A nanobody against a Coriobacteriia CDI immunity protein

The starting design is a nanobody that sits on a mostly helical face of a CDI immunity protein domain-containing protein from Coriobacteriia. Structures and changes in binding all come from a computer model's assessment of predicted interfaces, not from measurement.

Target: MKKMQIVLDEEKVLREGMHDLDKMQALIDEILVDEGKLVKGENGFYYPNDYEDGFVAFMSSALILSDYDWFLDNVDTWLWYNSDDYPEDACVEDAKEFFLRNRRKTA

Starting nanobody: QVQLQESGGGLVQAGGSLRLSCAASGNTPIIRVMGWYRQAPGKEREFVAAINRNGFAFYADSVKGRFTISRDNAKNTVYLQMNSLKPEDTAVYYCASNYGKYWGQGTQVTVSS

Folding the sequences together gives this model.
């Protein structure tokens, strides 16, 4: 099953006091649910809707989120499950590791 | 409202190269992702490539290693460098933004044998 998991590092966000945790989660949901039309589930999972290509929505959401320093600095778990047939053998990508490894800050 | 305008399409022989451009205008600050889709006659539109403001890019498997997407943020312009072109790359190429919310008019690319 194609799905994406996003869990913020709540302890870090609260300890550092630089951002509002509820506002950050609302912005993530705006990107994935309101704009991307993904379906929010339990434990930070997002699923494709019945009408649209989940790849484009997940890919676009990931590219948008990775532009935000507040997101990359504070995400704890960010996984992209890209297989419908073999969930336990699914191609699981660690999006946090991928985007952080290649990260550039432009000022 | 956002406007997208493609350019650079044309006729090229197999093995050749083309460079497409897409300029965005209007409310461009809302554009985070720009990309390319293509549609051949009688086929569904398919994803080609996309890039964010920081330069991270994704490619369809069919074009990996042959096509390169890039962007100039100051000009709000994205480019698609298409190398080693094949007849199956023949299509109308559309620029699109943010989940395919905004679309250009398309530019024809024709690859002859």
């Amino acid at each position: 099953m194609k799905k994406m998991q996003i869990v913020l590092d709540e302890e870090k966000v609260l300890r550092e006091g630089m951002h509002d945790l509820d506002k950050m989660q609302a912005l993530i949901d705006e990107i994935l649910v309101d704009e991307g039309k993904l379906v929010k589930g339990e434990n930070g999972f997002y699923y494709p809707n019945d009408y649209e290509d989940g790849f484009v929505a997940f890919m676009s959401s990931a590219l948008i989120l990775s532009d935000y320093d507040w997101f990359l600095d504070n995400v704890d778990t960010w996984l992209w499950y890209n297989s419908d047939d073999y969930p336990e053998d699914a191609c699981v990508e660690d999006a946090k590791e991928f985007f952080l490894r290649n990260r550039r800050k432009t000022a | 409202q956002v406007q997208l305008q493609e350019s650079g399409g044309g006729l090229v022989q197999a093995g050749g190269s083309l460079r497409l451009s897409c300029a965005a205008s209007g409310n461009t600050p809302i554009i985070r992702v720009m990309g390319w889709y293509r549609q051949a006659p009688g086929k569904e539109r398919e994803f080609v490539a996309a890039i964010n403001r920081n330069g991270f890019a994704f490619y369809a498997d069919s074009v990996k290693g042959r096509f390169t997407i890039s962007r100039d943020n100051a000009k709000n312009t994205v480019y698609l460098q298409m190398n080693s072109l094949k007849p199956e790359d023949t299509a109308v190429y559309y620029c699109a933004s943010n989940y395919g919310k905004y679309w250009g008019q398309g530019t024809q690319v024709t690859v002859s044998s």

Numbering runs sequentially along each chain, without an antibody scheme. The nanobody's CDR1 and framework residues Tyr37 and Phe47 cover a hydrophobic stretch of target helix from Phe55 to Ile64. CDR2 hydrogen-bonds around the target's Asp67 and reaches its Trp80 and Phe99, while Tyr99 of CDR3 lies between the target's Glu35 and Ser61. Each variant is built on and compared with the template, the best design so far.

1. F58A shortens the nanobody's Phe58, which packs against the target's Met59, Leu63, Trp80 and Phe99. The mutation is predicted to be harmful. Alanine reaches only Met59, probably leaving this hydrophobic patch underfilled. Elsewhere, the nanobody's Arg32 gains a salt bridge to target Asp67, while its Asn52 loses contact with that residue.

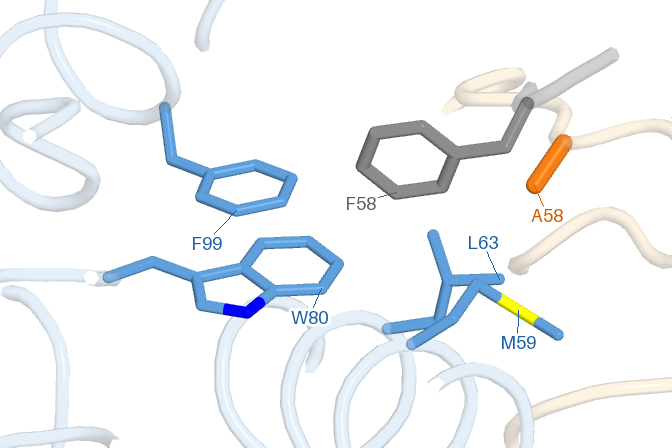
F58A beside the target's Met59, Leu63, Trp80 and Phe99, with the old side chain gray, the new one orange and target residues blue. Throughout, dashed lines are the polar contacts of just the one model drawn; some don't hold up in repeat predictions, and the text doesn't count them.

2. R53K changes a CDR2 arginine whose backbone hydrogen-bonds to the target's Asp67. It is predicted to be helpful, and Lys53 enters the template. The backbone bond and positive charge both remain, so the contacts do not explain the gain.

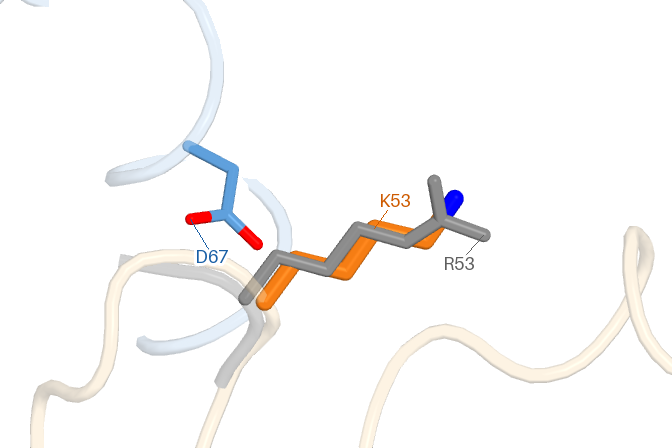
R53K near the target's Asp67.

3. A50P and N52R come together in CDR2. Ala50 rests on the target's Met59, and Asn52 hydrogen-bonds to its Ser66, Asp67 and Leu63 backbone. The pair is predicted to be very harmful, and no reliable pose emerges. Proline may distort the backbone, or arginine may overfill the asparagine's site; the effects cannot be separated.

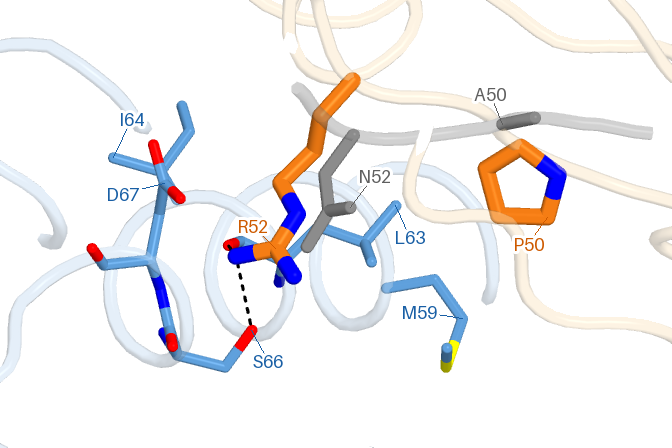
A50P and N52R with the target's Met59, Leu63, Ser66 and Asp67.

4. F58H and Y99I replace two nanobody aromatics. Phe58 covers the target's hydrophobic patch around Trp80, while Tyr99 hydrogen-bonds to its Ser61 and Ile31 backbone and packs among the surrounding helical residues. This variant is predicted to be severely harmful, with its placement left uncertain. Histidine is more polar than phenylalanine and isoleucine lacks tyrosine's hydroxyl, so either could contribute.

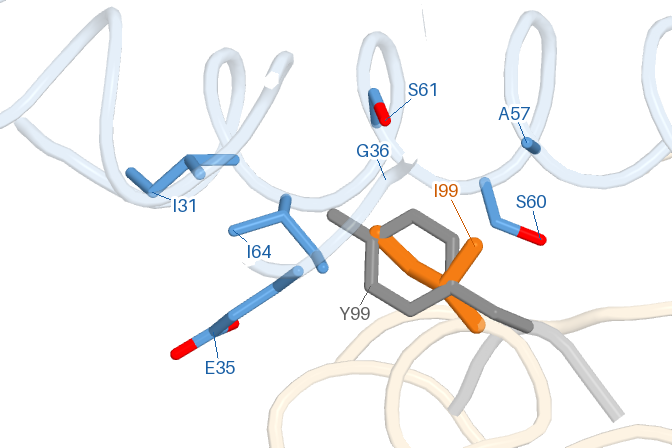
Y99I among the target's Ile31, Glu35, Ser60, Ser61 and Ile64.

5. N54S and F56N alter the nanobody's Asn54, hydrogen-bonded to target Asp67, and its Phe56, which lies against target Phe98, Phe99 and Asn102. Together they are predicted to be helpful, and both join the template. Ser54 keeps the side-chain and backbone bonds to Asp67, while Asn56 touches only Phe99. An aromatic at 56 thus seems dispensable, but the reduced packing does not explain the gain, and neither mutation can be credited alone.

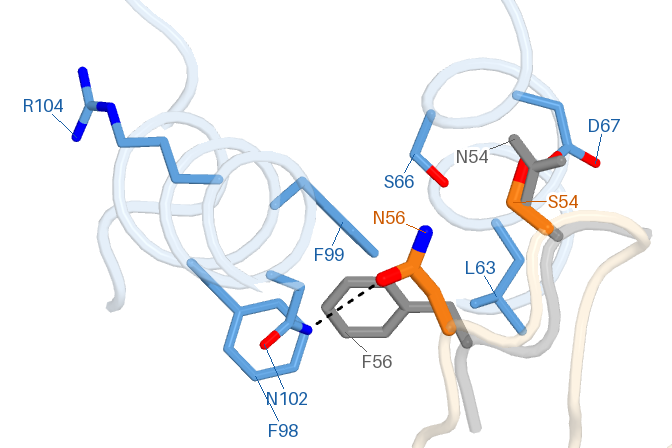
N54S and F56N near the target's Asp67, Phe98, Phe99 and Asn102.

6. A57T enlarges a CDR2 alanine that only grazes the target's Phe98. The change is predicted to be harmless but brings no gain, so the template stands. Threonine merely brushes target Leu63 and Phe98, suggesting a peripheral position.

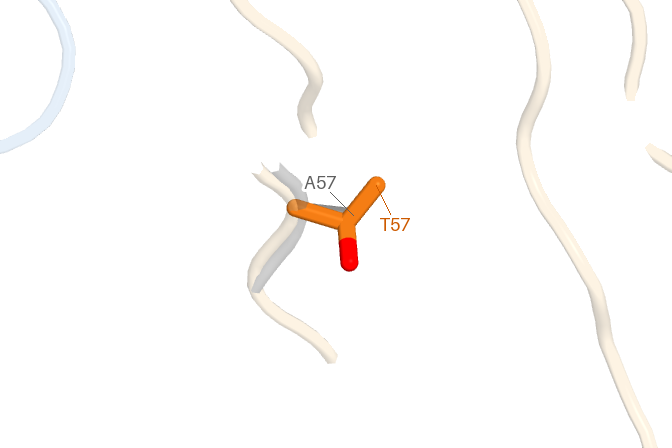
A57T, with no target residue close enough to be drawn.

7. F58L removes the ring of the nanobody's Phe58, which in this template contacts target Met59 and Trp80. It is predicted to be harmless, and is not adopted. Leucine meets the target's Leu63 and Phe98 instead, and the nanobody's Tyr99 trades its bond to target Ser61 for a backbone bond to Ser60. A sizeable aliphatic side chain apparently suffices here.

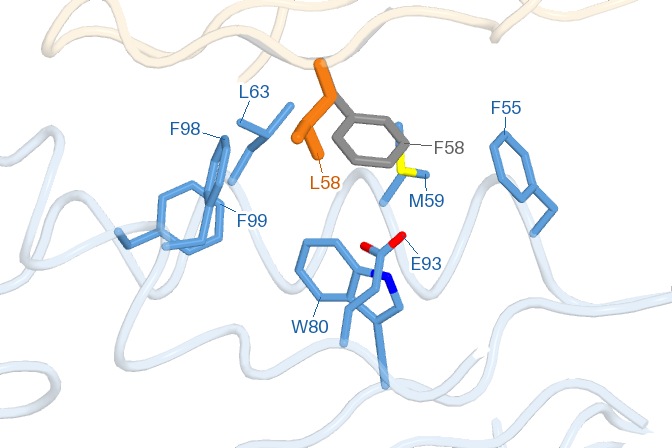
F58L with the target's Met59, Leu63, Trp80 and Phe98.

8. F58M puts a flexible side chain in place of the same ring, again beside target Met59 and Trp80. This too is predicted to be harmless, and the template keeps Phe58. Methionine retains both contacts and adds target Leu63, while the nanobody's Tyr99 switches bonds as before. Hydrophobic bulk seems to matter more than aromaticity.

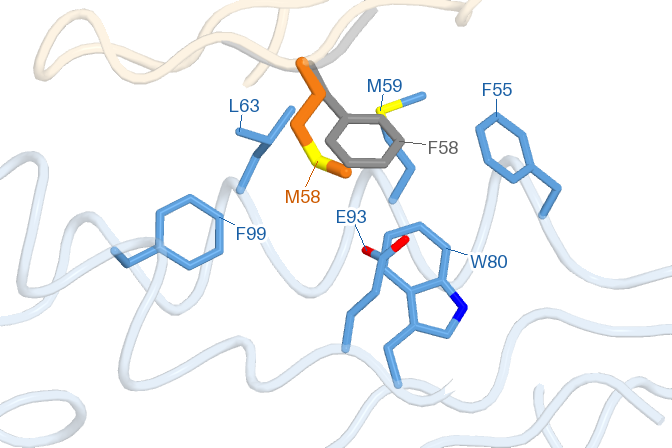
F58M with the target's Met59, Leu63 and Trp80.

9. N56E and F58H change the nanobody's Asn56, next to target Phe99, and Phe58, against target Met59 and Trp80. The combination is predicted to be very harmful. Glu56 still touches Phe99, but His58 holds only Met59. Adding charge and polarity beside a hydrophobic surface is a plausible cause, though neither mutation is tested alone.

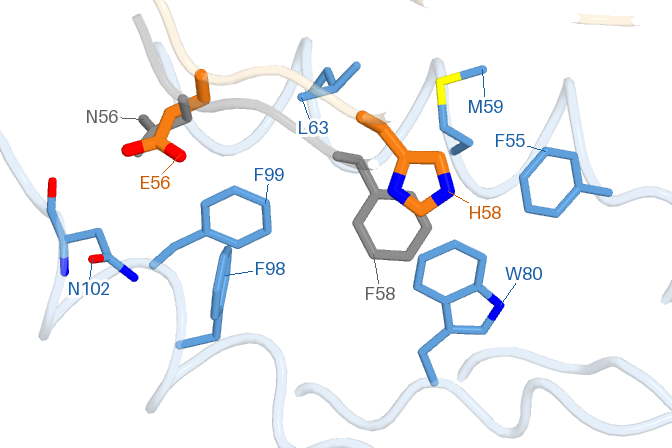
N56E and F58H near the target's Met59, Trp80 and Phe99.

10. K53R restores the nanobody's original arginine where Lys53 makes a backbone bond to target Asp67. The reversal is predicted to be harmless, and Lys53 stays. The bond persists, as expected for a main-chain contact. Given variant 2, any advantage of lysine appears small or dependent on its neighbors.

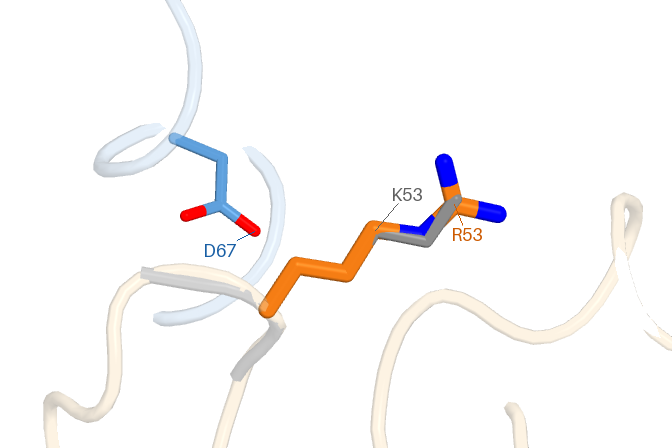
K53R near the target's Asp67.

11. V33Y enlarges a CDR1 valine that nestles against the target's Leu63 and Ile64. It is predicted to be strongly harmful. Tyrosine contacts target Ser60 and Ile64 but loses Leu63, and the nanobody's Tyr99 loses target Ala57. The ring is probably too large for this spot against the helix.

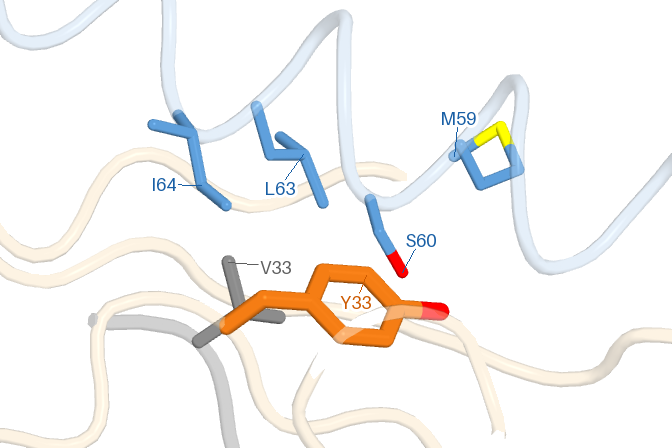
V33Y beside the target's Ser60, Leu63 and Ile64.

12. Y99L replaces the CDR3 tyrosine that bonds to the target's Ile31 backbone and Ser61 and packs against its Glu35, Gly36, Ala57, Ser60 and Ile64. The variant is predicted to be harmful. Leucine touches only Glu35 and Ser60 and makes neither hydrogen bond, suggesting that this site needs tyrosine's reach and hydroxyl.

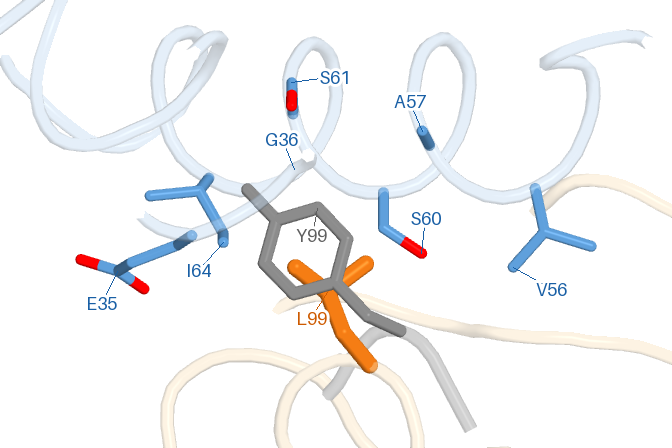
Y99L among the target's Glu35, Ala57, Ser60, Ser61 and Ile64.

13. R32Y and N52E affect the nanobody's Arg32, now salt-bridged to target Glu35 and resting on Ile64, and its Asn52, bonded to target Leu63, Ser66 and Asp67. The result is predicted to be very harmful, and the model cannot place the nanobody with confidence. Tyrosine cannot form the salt bridge, and glutamate may repel Asp67; either or both could be responsible.

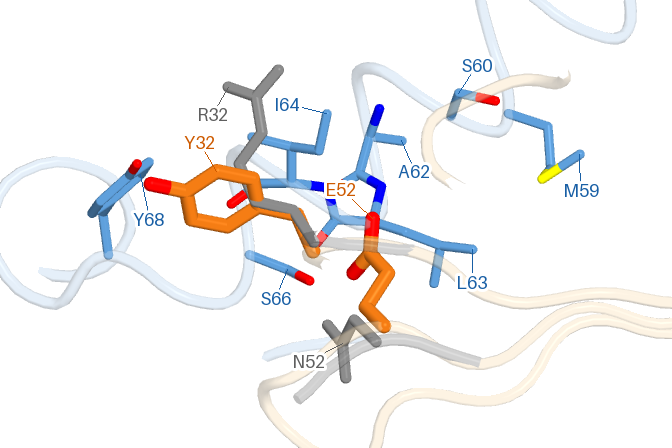
R32Y and N52E, laid onto the earlier design's pose, near the target's Leu63, Ile64, Ser66 and Tyr68.

14. N56L and Y99A change the nanobody's Asn56, which touches target Phe99, and Tyr99, with its bonds to target Ile31 and Ser61. The pair is predicted to be harmful. Leu56 adds contact with target Leu63, while Ala99 scarcely reaches the tyrosine's former neighbors. Variant 12 makes the lost tyrosine the likelier cause, although Leu56 is never tested separately.

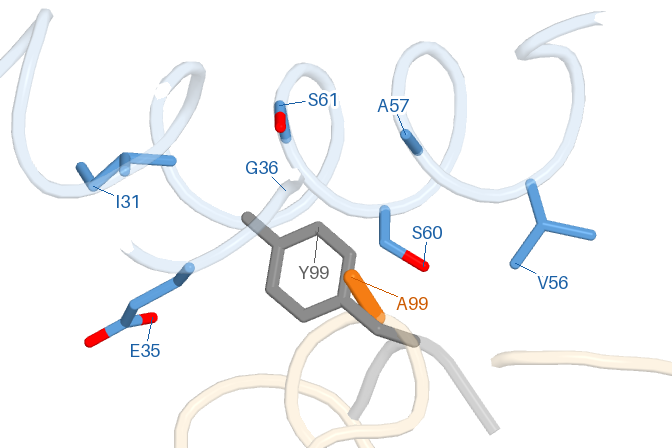
Y99A among the target's Ile31, Glu35, Gly36, Ala57, Ser60 and Ser61.

15. N52Q adds a methylene to the nanobody's Asn52, which bonds to the target's Leu63 backbone, Ser66 and Asp67. The mutation is predicted to be very harmful. Glutamine keeps the Leu63 and Ser66 bonds but loses the one to Asp67, and the pose shifts. Despite new packing elsewhere, the nanobody's Ala50, Lys53 and Asn56 lose their contacts. The longer side chain probably pushes CDR2 out of position.

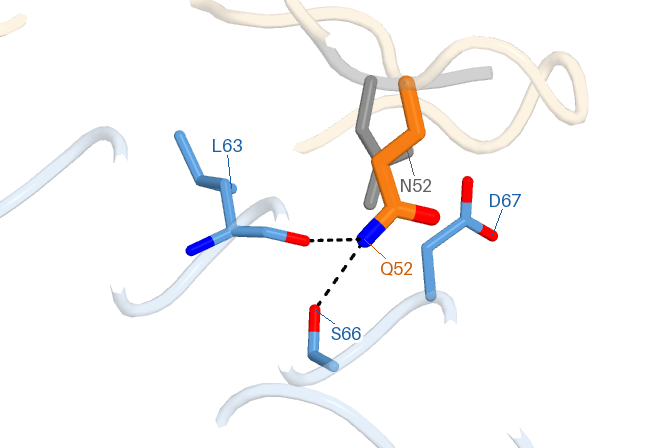
N52Q with the target's Leu63, Ser66 and Asp67.

16. N98E changes a CDR3 asparagine that has no consistent contact with the target. It is predicted to be helpful and enters the template. Glu98 packs against target Ile64, and the nanobody's Tyr99 gains a backbone bond to Ser60, though some packing on target Met59 and Ser61 is lost. No salt bridge appears, so the benefit may come from the longer side chain and a resettled loop.

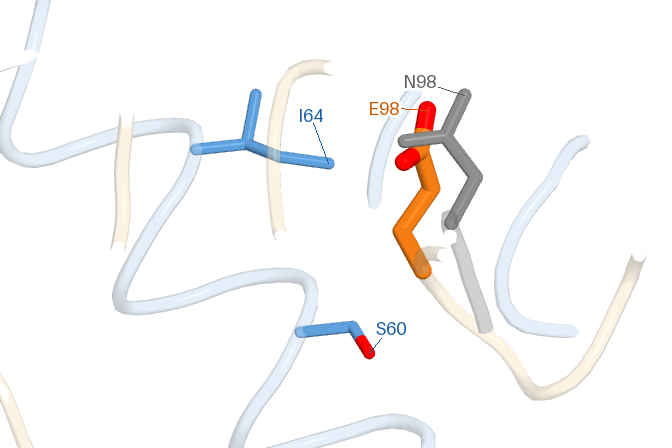
N98E beside the target's Ser60 and Ile64.

The best design carries R53K, N54S, F56N and N98E. It has a confidently modelled interface and is predicted to bind far better than the start.

Final nanobody: QVQLQESGGGLVQAGGSLRLSCAASGNTPIIRVMGWYRQAPGKEREFVAAINKSGNAFYADSVKGRFTISRDNAKNTVYLQMNSLKPEDTAVYYCASEYGKYWGQGTQVTVSS

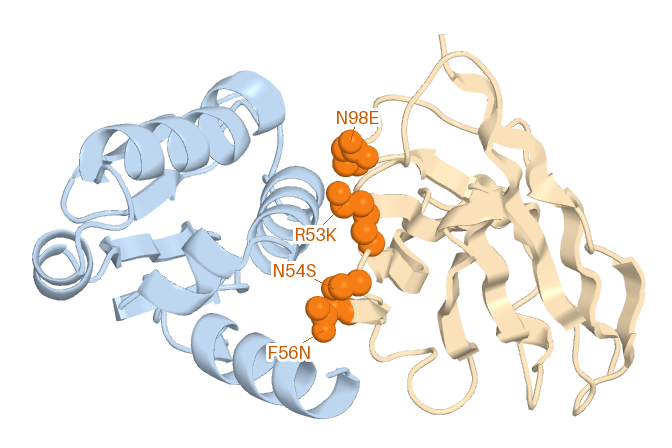
The final complex, with the target pale blue, the nanobody pale orange and side chains that differ from the start as orange spheres.

The predictions favor a binder that covers the target's hydrophobic helix face and hydrogen-bonds on either side. On the nanobody, that means tyrosine at 99 to reach target Ile31 and Ser61, and asparagine at 52 to meet target Leu63, Ser66 and Asp67, supported by backbone bonds from 53 and 54. Position 58 suits phenylalanine, leucine or methionine against the patch around target Leu63 and Trp80, while 33 suits compact valine. Glu98 adds packing on target Ile64, and Ser54 with Asn56 is favored as a pair. The nanobody's Arg32, Tyr37, Phe47 and Ala50 also make contacts, but none is tested alone.

The predictions argue against shrinking 58 to alanine, trading Tyr99 for an aliphatic residue, putting a large ring at 33, or lengthening Asn52 even by one carbon. Histidine at 58 and charged residues at 52 also look risky, though they appear only alongside other mutations.